# A nanobody against a Streptomyces anti-sigma B factor antagonist

Near the end of the target chain, just past a short strand, sits a glutamate. Like any residue, it offers a partner both a side chain and a backbone, and our starting nanobody meets its charge with an arginine. The target is an anti-sigma B factor antagonist from an unclassified Streptomyces, possibly one domain of the full protein. All structures and binding effects here are computed predictions, not measurements.

The target: MTATPHPHQHQHSPSDERHAAVVTRTDDGDTVTIVVGGRLEWDDAALTVQLSDVDRVTIVDLRELTWADSALLNALLHAQRQLRRTDGHLILRGPLQPVVRRLFDLTGTASYFTFAEAGEDD

The starting nanobody: QVQLQESGGGLVQAGDSLRLSCTTSGSIFRLLTMGWFRQAPGEEREFGASITTRGSTNYADSVKGRFTISRDNAKNTVYLQMNSLKAEDTAVYYCAANFSENGDWGNSFIYWGQGTQVTVSS

Predicted structure:
Amino acid sequence: MTATPHPHQHQHSPSDERHAAVVTRTDDGDTVTIVVGGRLEWDDAALTVQLSDVDRVTIVDLRELTWADSALLNALLHAQRQLRRTDGHLILRGPLQPVVRRLFDLTGTASYFTFAEAGEDD
Amino acid sequence: QVQLQESGGGLVQAGDSLRLSCTTSGSIFRLLTMGWFRQAPGEEREFGASITTRGSTNYADSVKGRFTISRDNAKNTVYLQMNSLKAEDTAVYYCAANFSENGDWGNSFIYWGQGTQVTVSS
């Protein structure tokens, strides 16, 4: 089997633990907060699983996310539709790292979401 | 849902001071621009003051110099210090909020408290 001449035609092999997304969830009774860090790739269902049962104000904190593809957008759009049915609200906490911001910009999806940032005077 | 709770209203004499407070969930407070509006009987609700997540303030001309808005992120609370109160300040005072979005704000406040009555007698 010979390799193809175009470098982007290679299939990605799943990498065990290298650069996998870290997804953590906390729930304070009124608000669910889900922190996503690292690289969220198409074959990582961790965010989708954490979003599968949200029904209240839900904050997805994207500040530590260093890479994402359209799977991020699909998970967020699905969660937003789900939350709309339960009178919940999806909030994306930034600031976003540049490559992640570009994903929203290039796909034209930024206007579909509510973004928020805390002030910088820590 | 985002719930805003006002307190501190009451009956005072002209020239007195009064401080209003407004609280919300600690997991979202630092992501909110906060404001105070007021509505006198038979009048439209009018802007009083606002404070951004970074601490920048804005005031209506009618209260500038007499009212001070401030926030305490550790207590998830916004305050309105009202000095040199006048009969014209008699109104229901509403706490208001919106999540900051990247880019132009549009200046809409979408979350509202139930209001607290301030009555200034001559």

Numbering runs sequentially along each chain and follows no antibody scheme. The glutamate is the target's Glu117, paired with the binder's Arg54 in CDR2. The binder's CDR1 and CDR3 cover a neighbouring hydrophobic patch that includes the target's Ile59, Ile91 and Ala116. Each variant carries one or two swaps in the binder and is compared with the incumbent, the best design so far.

## The CDR1 rim and the CDR3 loop

Does S27R weaken or strengthen the predicted association? The binder's Ser27 hydrogen-bonds to the target's Asp28. The swap weakens it, and the model cannot place the binder reliably. Arginine looks like a natural partner for aspartate, but this spot may suit a short hydrogen-bond donor better than a long, flexible one.

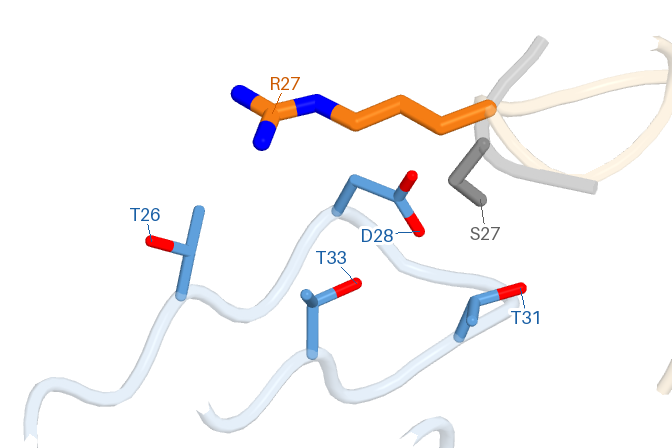
S27R near the target's Asp28 and Thr31, with the old side chain gray, the new one orange and target residues blue. Only one of the repeated predictions is pictured each time, with dashes for its possible hydrogen bonds; a bond that most other predictions lack is treated as absent in the text.

How does S100G alter recognition of the target? The binder's Ser100 only grazes the target's Phe115, Ala116 and Glu117. Predicted recognition is essentially unchanged, so the starting design stays. Glycine still brushes Phe115 and Ala116, while the binder's Ile28 slips off the target's Ile59. The serine side chain seems to contribute little.

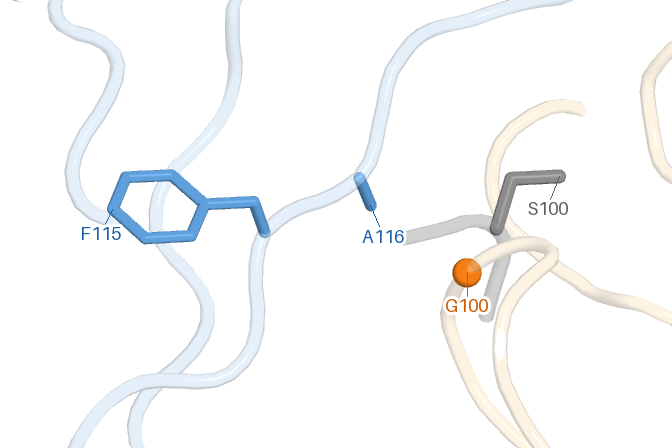
S100G beside the target's Phe115 and Ala116.

Should E101L count as a gain-of-binding variant? The binder's Glu101 makes slight contact with the target's Phe115. No, predicted binding is neutral and the swap is dropped. Leucine does settle against the phenylalanine, but that hydrophobic contact is apparently not enough to matter.

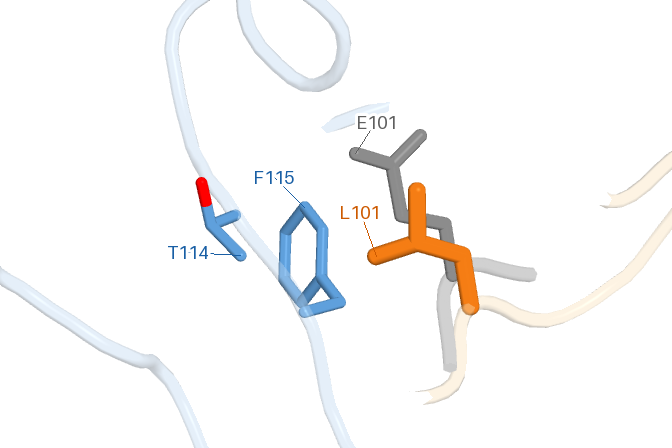
E101L with the target's Thr114 and Phe115.

Does R30W improve binding? The binder's Arg30 skims the target's Glu117, Ala118 and Gly119. No, it is a predicted regression, with no dependable placement of the binder. Such light contacts explain little, though a positive charge plausibly suits the target's acidic tail better than a bulky ring does.

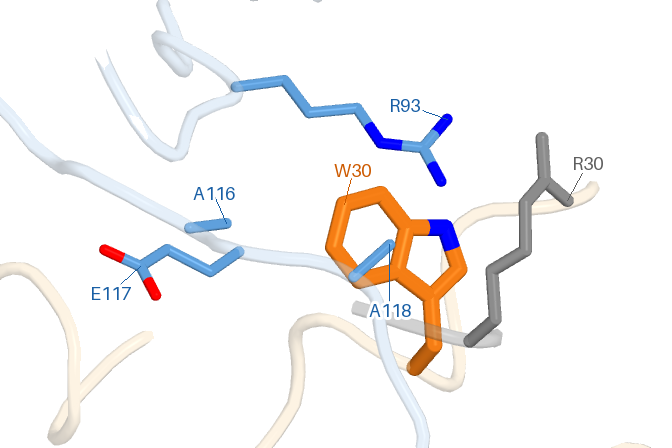
R30W near the target's Arg93, Ala116, Glu117 and Ala118.

Do I28L and E101W together weaken or strengthen the association? The binder's Ile28 rests on the target's Thr31 and Ile59, and its Glu101 grazes the target's Phe115. They are predicted to do neither, and are not kept. The new Trp101 spreads across the target's Gly94, Leu96 and Phe115 through Glu117, and the binder's Ser100 gains a backbone hydrogen bond to Glu117. However, the binder's Leu28 makes only light contact and its Leu31 leaves the target's Ala116. Gains and losses may cancel.

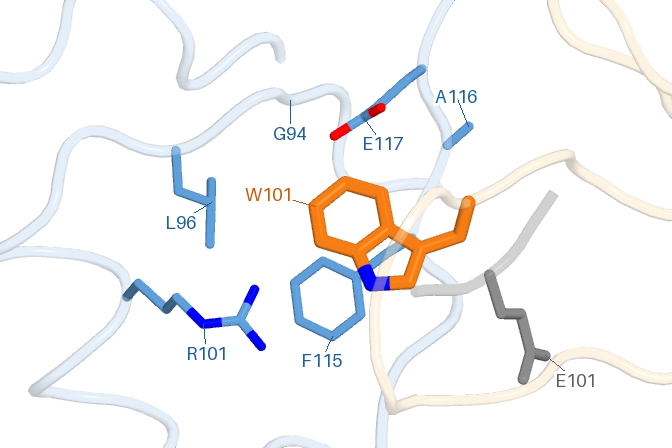
E101W among the target's Gly94, Leu96, Arg101, Phe115, Ala116 and Glu117.

How does pairing I28L with S100R alter recognition? The binder again gives up Ile28, which lies against the target's Thr31 and Ile59, along with Ser100, at the fringe of the target's Phe115 to Glu117. Predicted recognition worsens, and the binding geometry becomes uncertain. I28L was tolerated in the previous pair, so the likelier culprit is an arginine crowded against the target's strand.

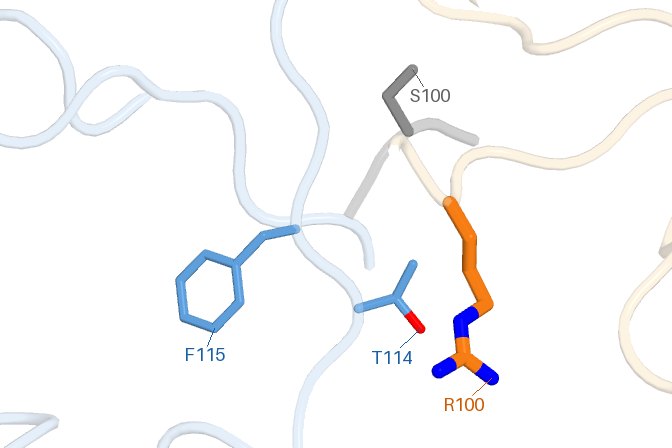
S100R beside the target's Thr114 and Phe115.

## The hydrophobic patch and its borders

Is L31F with F99Y a gain-of-binding variant? The binder's Leu31 lies against the target's Ile59, Arg93 and Ala116 through Ala118, while its Phe99 covers the target's Ile91 and Ala116. Yes, it gains predicted binding and becomes the incumbent.

Phe31 keeps the leucine's partners, and Tyr99 adds the target's Thr114. The binder's Arg30 forms a backbone hydrogen bond with the target's Gly119, and its Trp105 reaches the target's Leu96 and Arg101, although its Ile28 loosens from Ile59. Larger aromatic side chains probably cover the patch better, but neither swap can be credited alone.

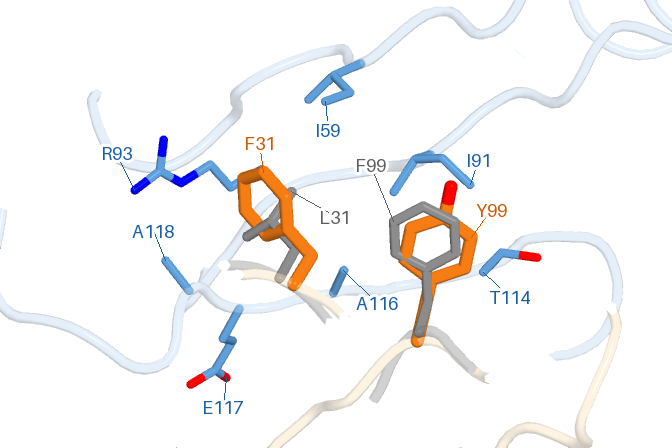
L31F and F99Y against the target's Ile59, Ile91, Arg93, Thr114 and Ala116 through Ala118.

Does F31W with R54G improve binding? The binder's Phe31 occupies the patch between the target's Ile59, Arg93 and Ala118, and its Arg54 now only brushes the target's Glu117 and Gly119. No, this is a large predicted regression, and no convincing complex emerges. The bigger ring might not fit this arrangement, or losing a positive charge near the acidic tail might be costly. This variant cannot separate the two.

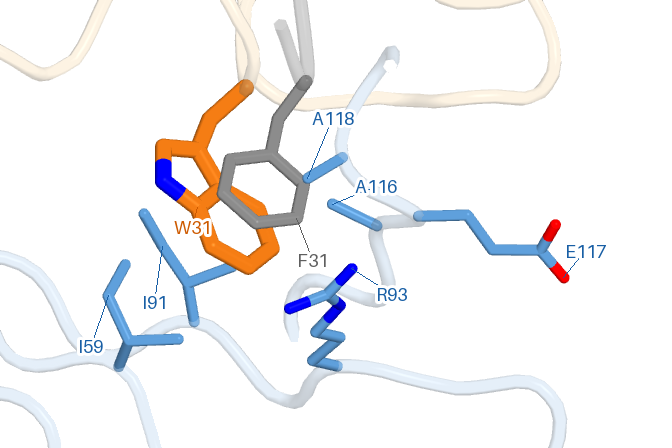
F31W near the target's Ile59, Ile91, Arg93 and Ala116 through Ala118.

Do I28M and N102S weaken or strengthen the association? The binder's Ile28 lightly touches the target's Thr31, Val57 and Ile59, and its Asn102 just reaches the target's Glu117. The pair is predicted to weaken it sharply, leaving the binder without a well-defined position. The contacts do not explain so large a loss. Either residue may help shape its own loop.

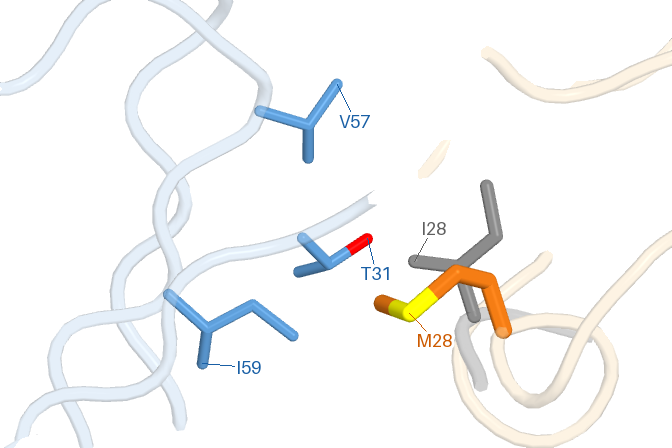
I28M beside the target's Thr31, Val57 and Ile59.

## The backbone from Phe115 to Glu117

How does R54G with E101D alter recognition? The binder's Arg54 sits at the margin of the target's Glu117 and Gly119, and its Glu101 now leans on the target's Phe115. Predicted recognition is far worse, and the model settles on no trustworthy arrangement. R54G is common to two large losses, which casts suspicion on it without isolating it. Glycine removes a charge and may also make CDR2 floppier.

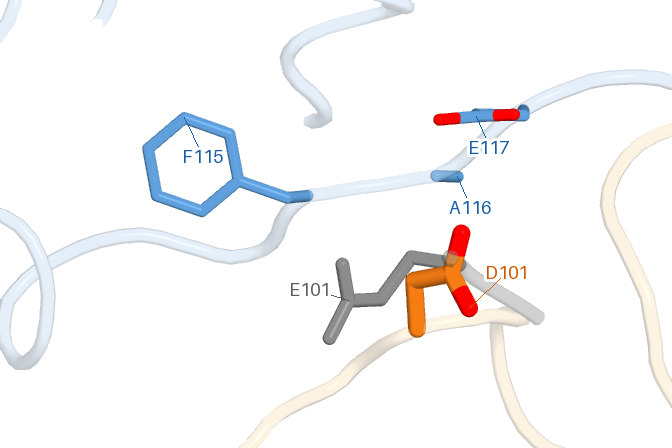
E101D near the target's Phe115, Ala116 and Glu117.

Should S100G with E101D count as a gain of binding? The binder's Ser100 shares a backbone hydrogen bond with the target's Glu117, and its Glu101 rests against the target's Phe115. Yes, the pair gains predicted binding and takes over as the incumbent.

The binder shifts, and its Asp101 now bonds backbone to backbone with Phe115. The binder's Thr53 meets the target's Ala116 and hydrogen-bonds to the Glu117 backbone, while its Phe31 trades Glu117 for the target's Ile91. The binder's Arg30 loses its bond to the target's Gly119, and its Tyr99 leaves Thr114. S100G alone was neutral in the starting design, so glycine may help by letting the loop bend to position the shorter acid.

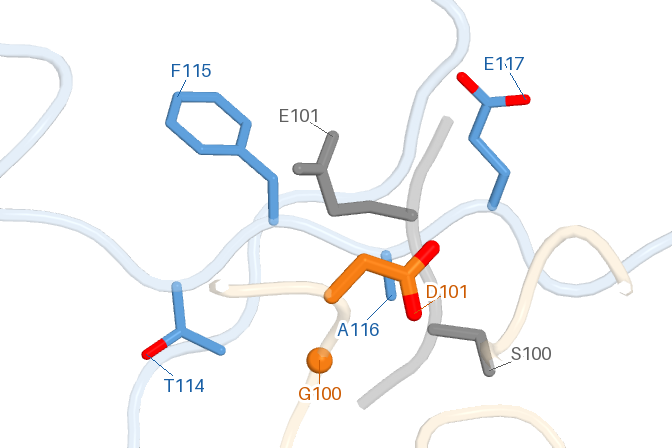
S100G and E101D along the target's Thr114 through Glu117.

## The patch beside Arg93

Does F31W on its own improve binding? The binder's Phe31 now contacts the target's Ile59, Ile91, Arg93 and Ala118. Yes, it is a predicted improvement and the new incumbent. Tryptophan keeps those partners and adds the target's Ala116. Along CDR1, the backbone of Ser27 bonds to the target's Asp30, Ile28 meets the target's Val57, and Arg30 bonds to the Gly119 backbone while leaving Ala118.

The broader ring probably fills the patch more completely. Its earlier loss may therefore reflect the accompanying R54G, or the binder's position before the shift.

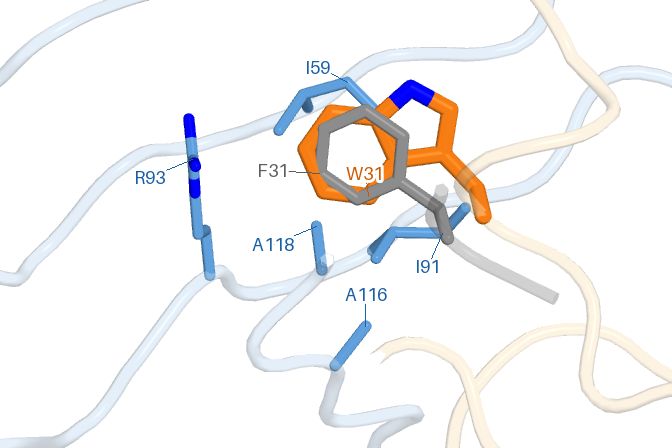
F31W among the target's Ile59, Ile91, Arg93, Ala116 and Ala118.

Do W31I and N102V weaken or strengthen the association? The binder's Trp31 spans the patch from the target's Ile59 to Ala118. Its Asn102 now lies against the target's Thr114 and Phe115 and hydrogen-bonds to the backbone of Phe113 and Phe115. The predicted association weakens greatly.

Isoleucine retains Ile59, Ile91 and Ala116 but misses Arg93 and Ala118. Valine, whose side chain cannot hydrogen-bond, finds no lasting contact. The binder's Ser27, Ile28 and Thr53 lose contacts too. Both the smaller hydrophobe and the missing amide could contribute.

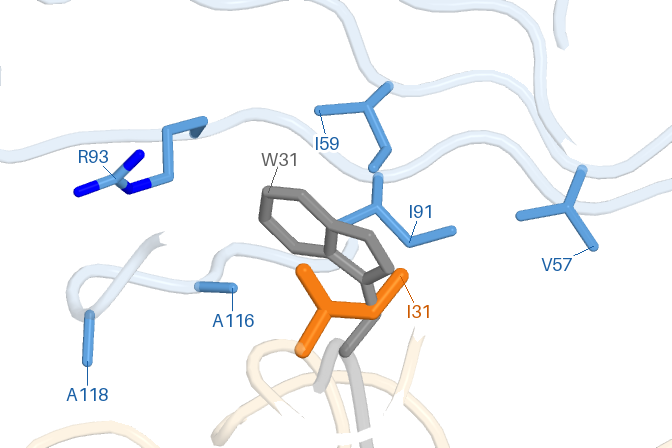
W31I near the target's Val57, Ile59, Ile91, Arg93, Ala116 and Ala118.

## Around Glu117

How does D101N alter recognition? The binder's Asp101 bonds backbone to backbone with the target's Phe115, and its side chain bonds to the backbone of the target's Glu117. Predicted recognition worsens markedly.

Asparagine keeps the Phe115 bond but loses the one to Glu117, and the binder's Thr53 loses its hold on the target's Ala116 and Ala118. New contacts from the binder's Trp105 to the target's Arg101, Ala110 and Phe115 do not compensate. The two side chains are nearly the same size, so the likely difference is that a charged carboxylate accepts a hydrogen bond from a backbone NH more strongly than a neutral amide does.

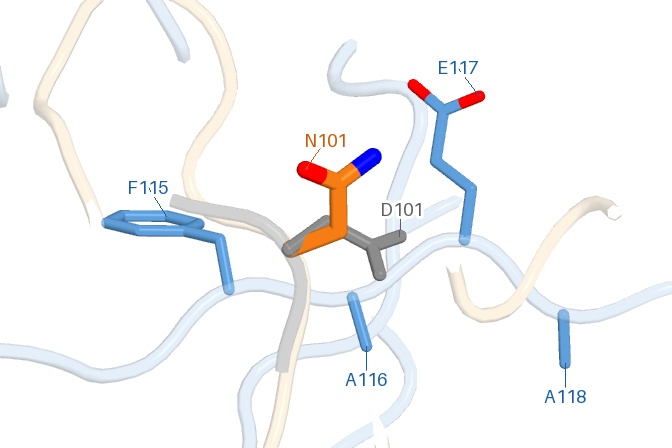
D101N beside the target's Phe115 through Ala118.

Is T53E with R54Y a gain-of-binding variant? The binder's Thr53 nestles against the target's Ala116 and Ala118 and hydrogen-bonds along the backbone from Glu117 to Gly119. The binder's Arg54 forms a salt bridge with Glu117. No, the pair loses a great deal of predicted binding.

Glu53 keeps Ala116 and the Glu117 backbone bond but gives up Ala118 and Gly119. Tyr54 touches Glu117 without a salt bridge, and the binder's Arg30 loses its Gly119 bond. Together the swaps make CDR2 more negative beside an acidic tail, which probably adds to the cost.

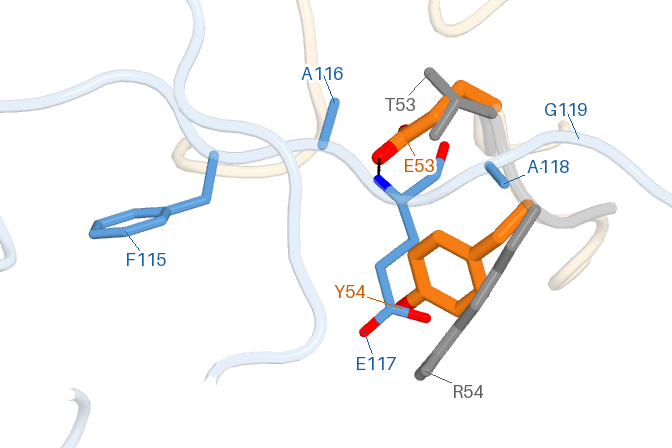
T53E and R54Y along the target's Phe115 through Gly119.

## What this target wants

The best design carries L31W, F99Y, S100G and E101D. It is predicted to bind far better than the starting nanobody, with a confidently modelled interface.

Its sequence: QVQLQESGGGLVQAGDSLRLSCTTSGSIFRWLTMGWFRQAPGEEREFGASITTRGSTNYADSVKGRFTISRDNAKNTVYLQMNSLKAEDTAVYYCAANYGDNGDWGNSFIYWGQGTQVTVSS

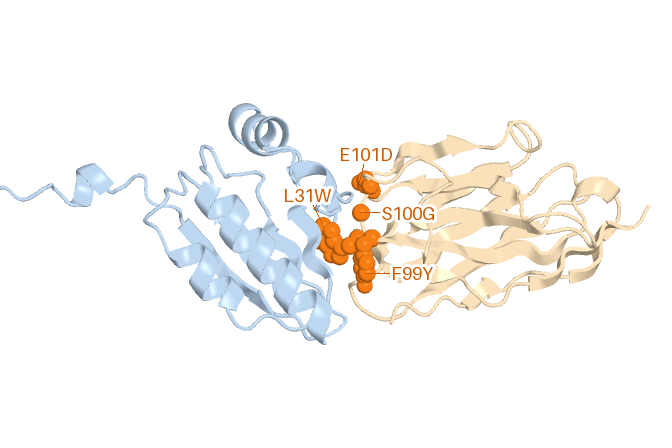
The final complex, with the target pale blue, the binder pale orange and side chains that differ from the start shown as orange spheres.

The predictions favor aromatic cover on the hydrophobic patch. The binder's position 31 does best as tryptophan, spanning the target's Ile59, Ile91, Arg93, Ala116 and Ala118. Beside it, the binder's Tyr99 covers the target's Val57, His89 and Ile91, and its Ile28 also meets Val57.

They also favor compact polar side chains that bond to the target's exposed backbone from Phe113 to Gly119. These are the binder's Thr53, Asp101 and Asn102, with glycine at 100 probably helping CDR3 to fit. Aspartate at 101 has the most direct support, since even asparagine falls far short.

At the rim, the predictions favor keeping the binder's Ser27 for the target's Asp28, and its Arg54 and Arg30 for salt bridges with the target's Glu117 and Asp122. Avoid removing those positive charges, placing arginine at binder positions 27 or 100, or trusting extra hydrophobic contact at 101 to improve predicted binding.